How does a small protein grip a surface where charged and greasy side chains lie side by side? The site on this target, a HEAT repeat domain-containing protein from Armatimonadota, mixes arginines and glutamates with histidines and nonpolar patches. Covering it means displacing water, so a binder has to balance close packing against the needs of the polar groups it buries.

The target sequence is MKGTITGTGQQIVRNPTAASLMADIRSGDRALRHRAIVQSTLIGTPLIADLGRALGGDPAIVRAAQEALRRVVHHAARPLAASERRTACRELLKLTDPALPRAARVEALSLLGCVGNADVVPGLAGLLKDPDVAEEARMALARLPGSAARRALAATRTGFANEPAGRYPAASSRS

The starting design, an 81-residue minibinder with three helices, is MTKKEKKTEKFFKLYDKAIDEYNAAGRGSVKRKIKALKYLVLAYKEYKKNSNEPLVAIDLLIQIIYFAKDIIWLIKYKRRR

Every structure here is computed, and every binding outcome is inferred from those structures without measurement. Each variant makes changes to the best binder so far, the incumbent, and is compared with it.

What happens with aspartate in place of Glu9, histidine in place of Phe11 and leucine in place of Asp16, all in helix 1?

Prediction: The variant ranks far lower and is dropped. In the incumbent, Glu9 and Asp16 form salt bridges with target Arg30 and Arg63 respectively, while Phe11 has no steady contact. The variant cannot be placed reliably on the target. Shortening one acid and removing the other may weaken the pairing with these arginines.

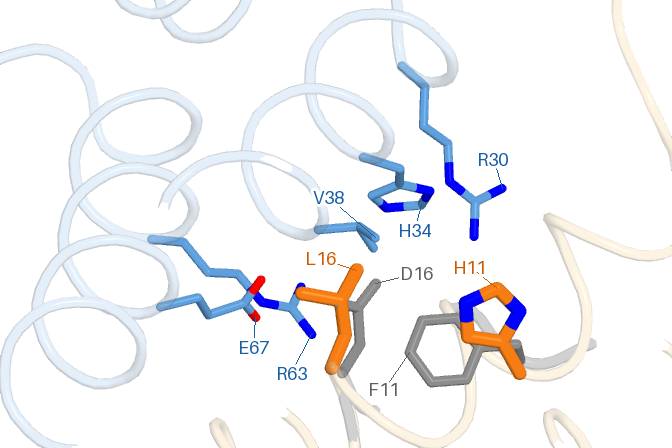
Leucine in place of Asp16 and histidine in place of Phe11, laid onto the incumbent's pose near target Arg30, His34 and Arg63, with old side chains gray, new ones orange and target residues blue. In every panel, a dashed line is a polar contact in that particular model; only those that persist from model to model count as bonds in the text.

How does the binder fare with histidine in place of Lys13, valine in place of Tyr15 and isoleucine in place of Asp70?

Prediction: It underperforms badly in silico, and the incumbent stays. Lys13 has no regular partner, but Tyr15 in helix 1 rests against target Glu67, and Asp70 in helix 3 pairs with target Arg143. No dependable pose emerges. Valine has less reach and isoleucine has no charge, so either could be responsible.

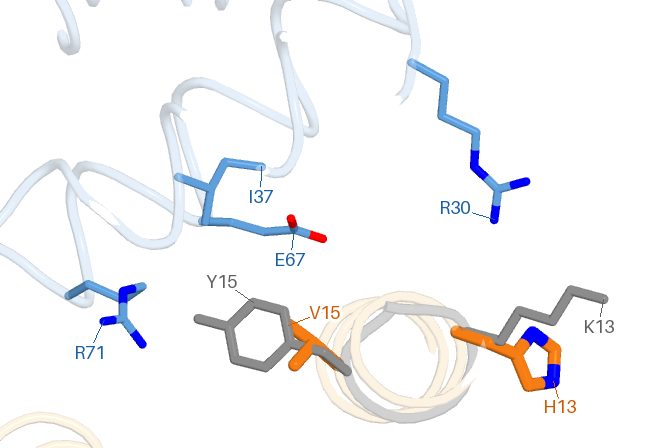
Valine in place of Tyr15 and histidine in place of Lys13, overlaid on the incumbent's pose near target Arg30, Ile37 and Glu67.

What about serine in place of Val56, glutamate in place of Tyr66 and glycine in place of Trp73, all in helix 3?

Prediction: Predicted binding is sharply reduced, so none is kept. The original residues cover target Val38, His74 and Cys114, and the patch of Met139, Ala142 and Arg143. The variant's position on the target is uncertain. It gives up much nonpolar surface, and glycine may also loosen the helix.

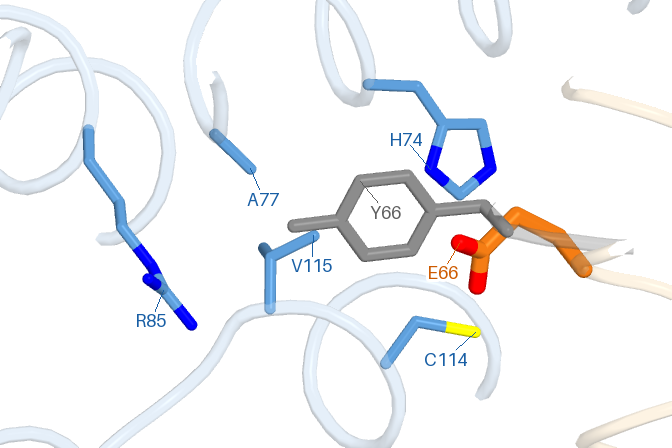
Glutamate in place of Tyr66, near target His74, Ala77 and Cys114.

What follows from leucine in place of Asp20 and phenylalanine in place of Tyr77?

Prediction: The pair is predicted to be very harmful and is discarded. Asp20 in helix 1 bridges to target Arg63, and Tyr77 in helix 3 lies on target Met139 and Ala142. No trustworthy complex results. Since phenylalanine keeps the ring, the lost charge is the likelier cause, though the changes are not separated.

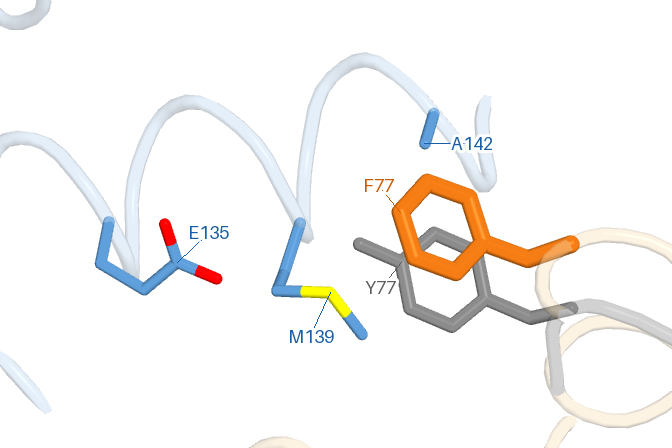
Phenylalanine in place of Tyr77, near target Glu135, Met139 and Ala142.

Where does a variant rank with histidine in place of Phe12, glutamate in place of Asp16 and glutamate in place of Gln63?

Prediction: It ranks about level, and the incumbent remains. Binder His12 keeps the contact with target His34 and adds Arg30. Binder Glu16 still lies against target Arg63 but moves its salt bridge to Arg30, while binder position 63 stays at the fringe. Keeping a ring at 12 and an acid at 16 plausibly preserves their roles.

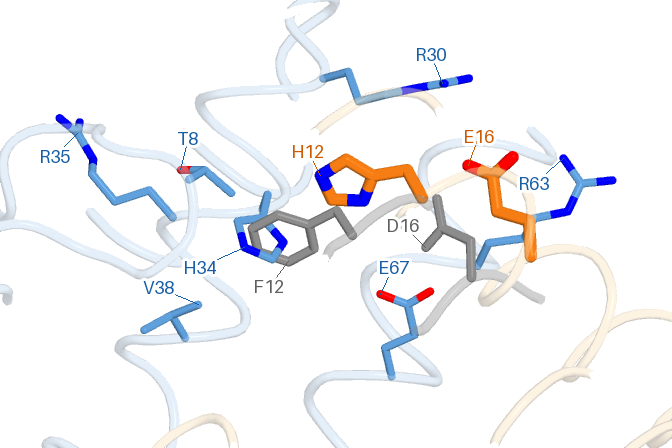
Glutamate in place of Asp16 and histidine in place of Phe12, near target Arg30, His34 and Arg63.

What is the effect of leucine in place of Phe12 and methionine in place of Arg27?

Prediction: This variant outperforms the incumbent in silico and replaces it. Leu12 retains target His34 and adds packing and a backbone hydrogen bond with Arg30. In the loop after helix 1, Arg27 pairs with target Glu136 but sits near the like charge of Arg102. Met27 trades that arrangement for packing against target Val106, Leu109, Ser110, Glu136 and Met139. A neutral, flexible chain seems suited to this partly greasy patch, although either change may supply the gain.

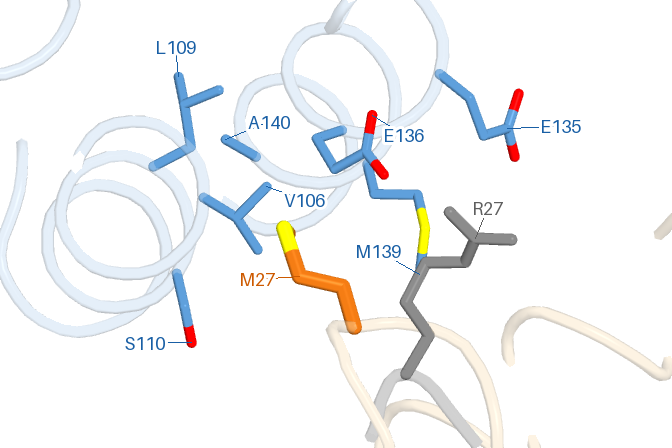
Methionine in place of Arg27, among target Val106, Leu109, Ser110, Glu136 and Met139.

What does asparagine in place of Tyr22 do?

Prediction: Predicted binding is improved, and the change carries forward. The helix 1 tyrosine lies against target Arg70, which asparagine only grazes. Elsewhere, binder Gln63 gains packing with target Glu67, binder Tyr15 loses its hold on that glutamate, and binder Met27 leaves target Leu109. These contacts do not explain the gain.

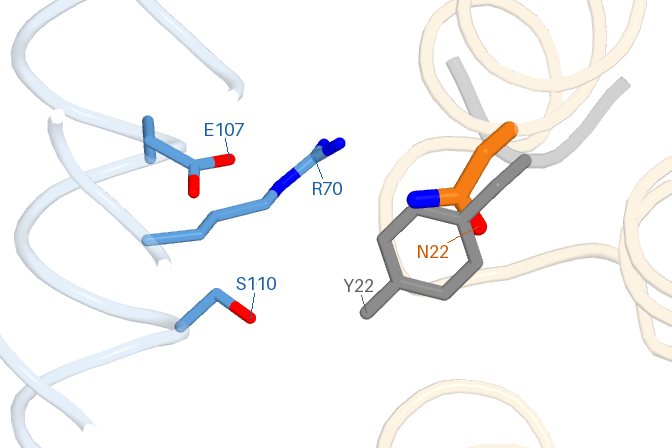
Asparagine in place of Tyr22, near target Arg70, Glu107 and Ser110.

How do histidine in place of Tyr66 and aspartate in place of Arg81 affect the design?

Prediction: Together they are predicted to be harmless but bring no gain, and are not kept. Binder His66 packs against target His74 as tyrosine does, suggesting that a smaller ring suffices. At the binder's tail, Asp81 forfeits the arginine's salt bridge to target Glu135, while binder Tyr47 picks up target Gly7.

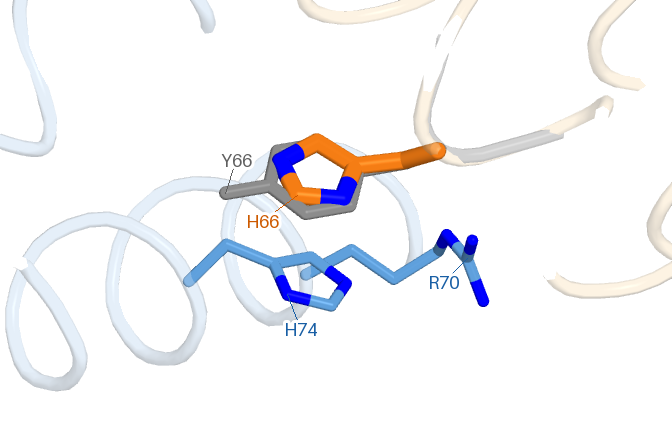
Histidine in place of Tyr66, beside target Arg70 and His74.

What comes of tyrosine in place of Leu12 and phenylalanine in place of Gln63?

Prediction: The variant ranks much lower and is set aside. Leu12 nestles among target Arg30, Ala31 and His34, and Gln63 in helix 3 hydrogen-bonds to target Glu67. The new binding arrangement is unresolved. Phenylalanine cannot make that bond, and tyrosine may fit poorly, though earlier designs accommodate other rings at 12.

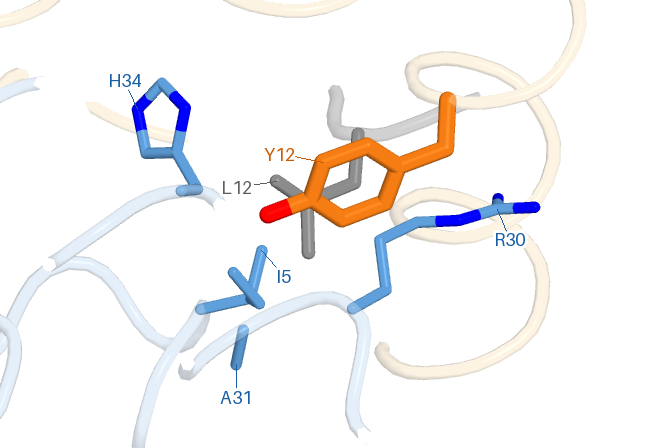
Tyrosine in place of Leu12, near target Arg30, Ala31 and His34.

What happens with tyrosine in place of Asp70 alone?

Prediction: Predicted binding is greatly reduced, and the aspartate stays. Asp70 forms a salt bridge with target Arg143, whereas the tyrosine variant finds no reliable pose. Both this and the earlier isoleucine put a larger, neutral group beside the arginine, which suggests that a compact acid matters here.

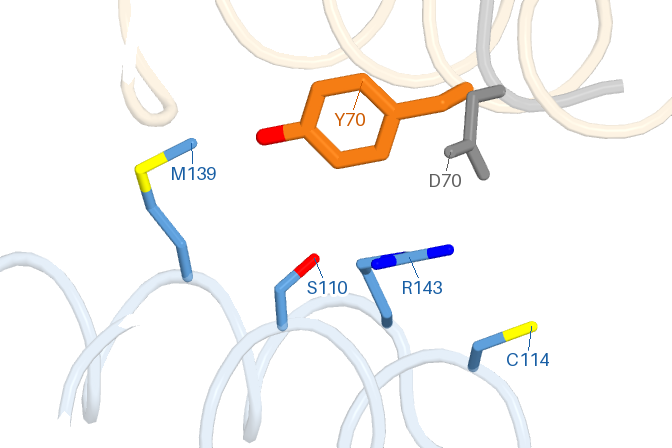
Tyrosine in place of Asp70, near target Cys114, Met139 and Arg143.

How does the design respond to phenylalanine in place of Tyr15 and aspartate in place of Glu53?

Prediction: It ranks far higher and becomes the incumbent. Tyr15 by now rests on target His34, and Phe15 extends that packing to Ile37. Binder Met27 also regains target Leu109. Loop position 53 has no steady contact with either acid. Shedding the hydroxyl may let the ring settle against nonpolar surface, but that change is not tested alone.

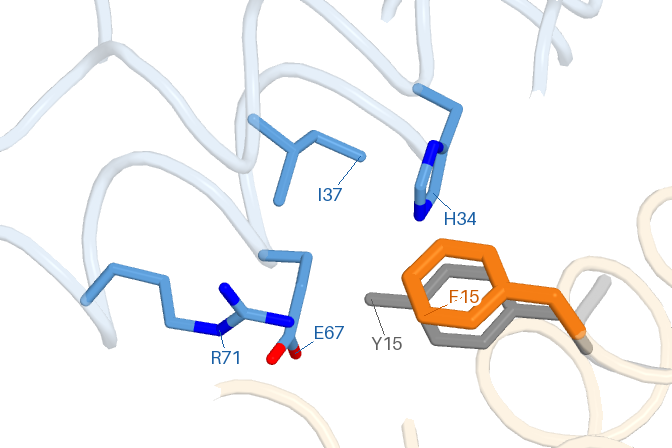
Phenylalanine in place of Tyr15, near target His34, Ile37 and Glu67.

What results from tyrosine in place of Asn22, histidine in place of Glu46 and aspartate in place of Lys69?

Prediction: The set is predicted to be helpful, and all three are adopted. Tyr22 restores packing against target Arg70. His46 in helix 2, like the glutamate, has no regular partner, and position 69 in helix 3 only brushes target Arg143 before and after, though an acid may suit that neighbor better. Since removing Tyr22 also helps earlier, its value may depend on context, or the other changes may carry this gain.

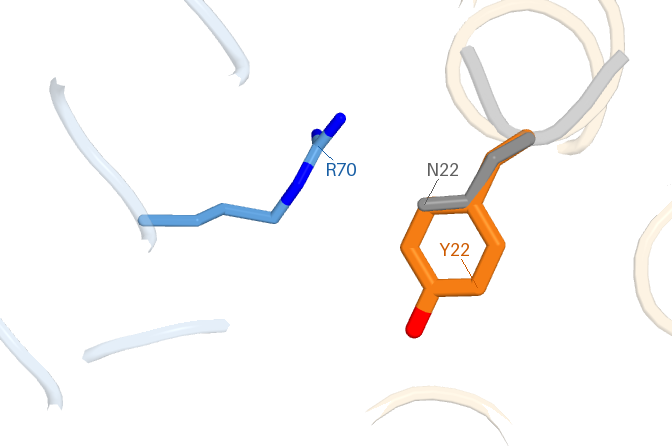
Tyrosine in place of Asn22, beside target Arg70.

What about glutamine in place of Lys13, tyrosine in place of Met27 and methionine in place of Tyr77?

Prediction: The variant underperforms heavily in silico and is rejected. Tyr27 keeps target Glu136 and Met139 but loses Val106, Leu109 and Ser110, perhaps because a rigid ring cannot follow methionine's path. Met77 still covers target Met139 and Ala142 but lacks the tyrosine's hydrogen bond to Glu135. Position 13 remains peripheral, and a new salt bridge from binder Asp69 to target Arg143 does not compensate.

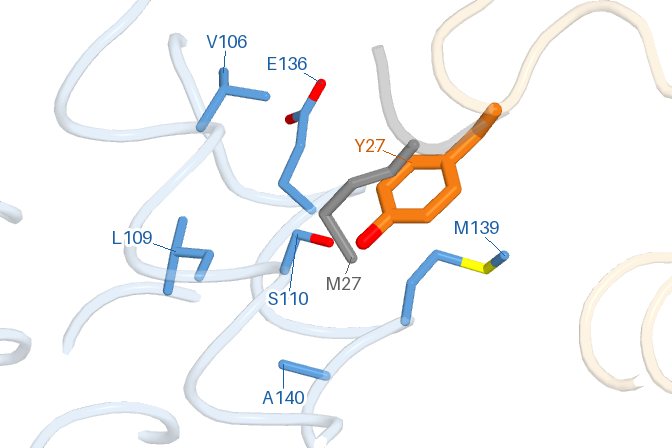
Tyrosine in place of Met27, near target Val106, Leu109, Glu136 and Met139.

Where do phenylalanine in place of Leu12, methionine in place of Ile19 and glutamate in place of Lys45 leave the design?

Prediction: It ranks far below the incumbent, which stays. Phe12 keeps target Arg30 and His34 but loses leucine's contacts with target Thr8 and Ala31. Met19 lies on target Arg63 and Glu67 as isoleucine does, and position 45 has no steady contact either way. Binder Gln63 and Tyr77 lose hydrogen bonds to target Arg71 and Glu135. Leucine may fit this corner better, though the blame cannot be assigned.

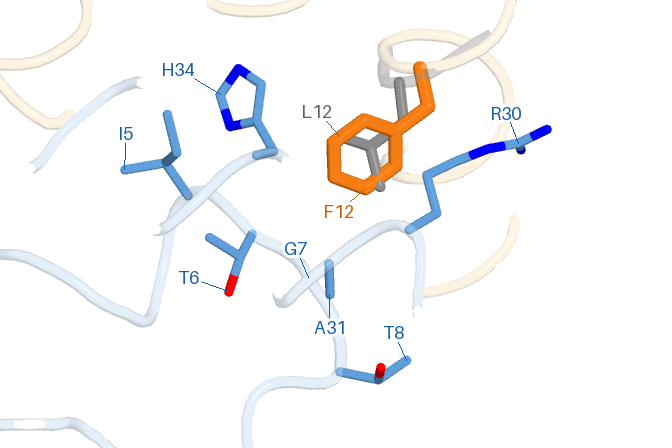
Phenylalanine in place of Leu12, near target Thr8, Arg30, Ala31 and His34.

What does aspartate in place of Asn23 do?

Prediction: The change is predicted to be severely harmful and is not retained. Asn23 in helix 1 hydrogen-bonds to target Gln66 and Arg70, and the variant has no credible pose. An acid might seem welcome near arginine, but aspartate cannot donate a hydrogen bond as the amide can. This spot probably needs that ability or tolerates charge poorly.

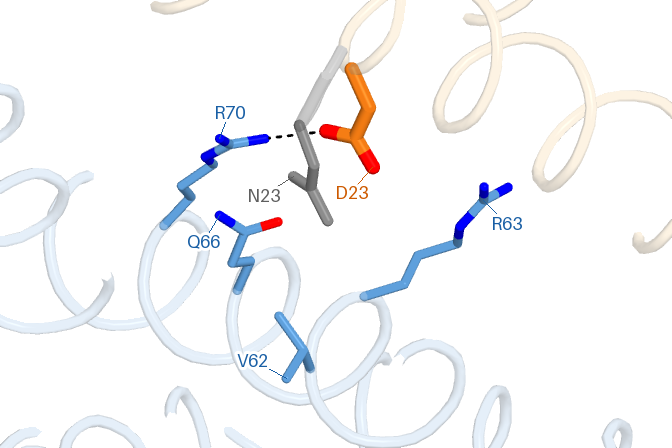
Aspartate in place of Asn23, near target Arg63, Gln66 and Arg70.

And aspartate in place of Asn52?

Prediction: Predicted binding is essentially unchanged, so the incumbent stands. Neither residue at this loop position makes steady contact with the target, which probably explains the tolerance. Binder Tyr77 loses its hydrogen bond to target Glu135 at no evident cost.

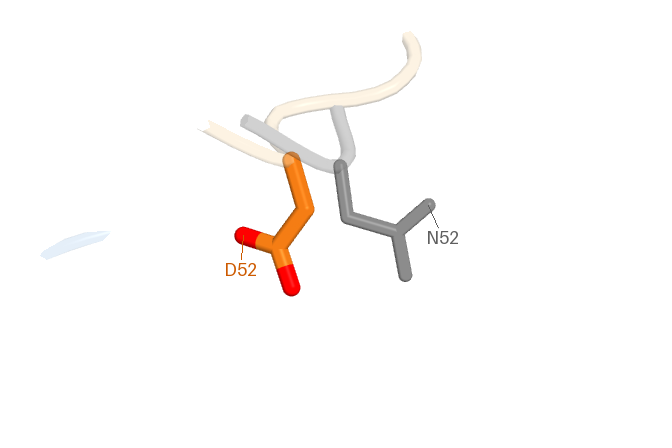
Aspartate in place of Asn52, with no target residue close enough to be drawn.

What follows from threonine in place of Asp16, glutamine in place of Asp20 and aspartate in place of Gln63?

Prediction: The variant ranks much lower and goes no further. In the incumbent, Asp16 bridges to target Arg30 and Arg63, Asp20 bridges to target Arg63, and binder Gln63 hydrogen-bonds to target Glu67 and Arg71. The variant cannot be docked with any certainty. Neutralizing the helix 1 acids is a likely cause, and the new aspartate may also repel target Glu67.

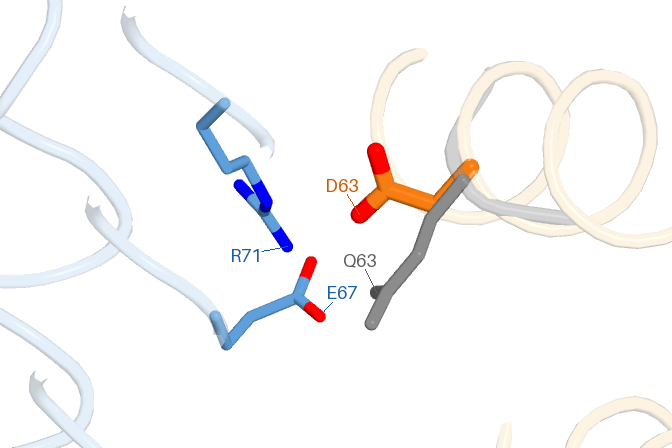
Aspartate in place of Gln63, laid onto the incumbent's pose near target Glu67 and Arg71.

How does the binder fare with isoleucine in place of Leu55, asparagine in place of Gln63 and methionine in place of Asp70?

Prediction: Predicted binding is strongly reduced, and the incumbent is kept. Ile55 just reaches target Val38, where leucine has no steady contact. The shorter binder Asn63 holds target Glu67 but misses Arg71. Met70 merely packs against target Arg143, whose salt bridge passes to binder Asp69, and binder Met27 slips off target Val106 and Leu109. The result fits a need for an acid at 70 itself, though the other changes may contribute.

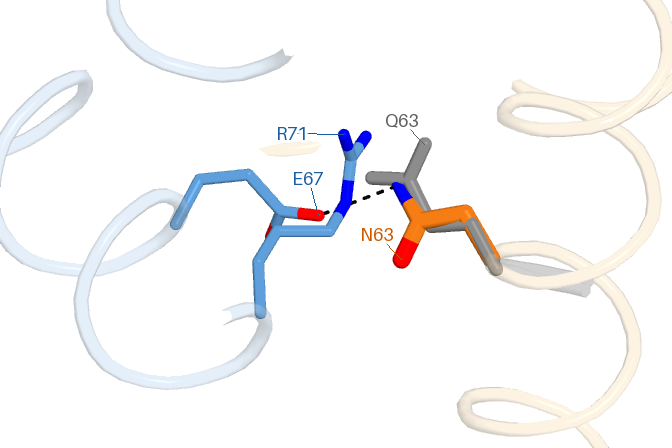
Asparagine in place of Gln63, near target Glu67 and Arg71.

The best design overall ranks far higher than the start and has a confidently predicted interface. It carries Leu12, Phe15, Met27, His46, Asp53 and Asp69, with tyrosine restored at 22.

Its sequence is MTKKEKKTEKFLKLFDKAIDEYNAAGMGSVKRKIKALKYLVLAYKHYKKNSNDPLVAIDLLIQIIYFADDIIWLIKYKRRR

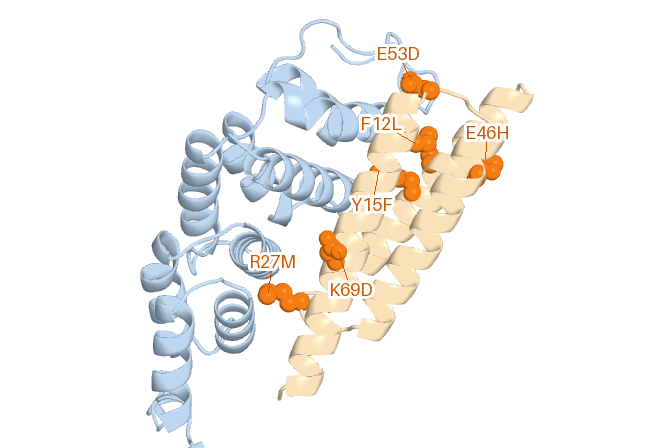
The whole final complex, with the target pale blue, the binder pale orange and side chains that differ from the start as orange spheres.

The predictions favor a binder that meets the target's arginines with well-placed polar groups: acids at binder positions 16 and 20 for target Arg30 and Arg63, aspartate at 70 for target Arg143, and asparagine at 23 for target Gln66 and Arg70. The evidence is most direct at 23 and 70, where single changes are tested. Glutamine at binder position 63 usefully spans target Glu67 and Arg71.

Around these, the predictions favor fitted nonpolar side chains, judged from combined changes: leucine at 12 and phenylalanine at 15 near target His34, and methionine at 27 against target Val106, Leu109 and Met139. In helix 3, a ring at 66 covers target His74, while Trp73 and Tyr77 cover target Met139 and Ala142. Binder position 22 is less settled, and 52 appears tolerant. The changes to avoid are neutralizing the paired acids, putting an acid at 23, stripping the helix 3 rings and, more tentatively, placing large rings at 12 or 27.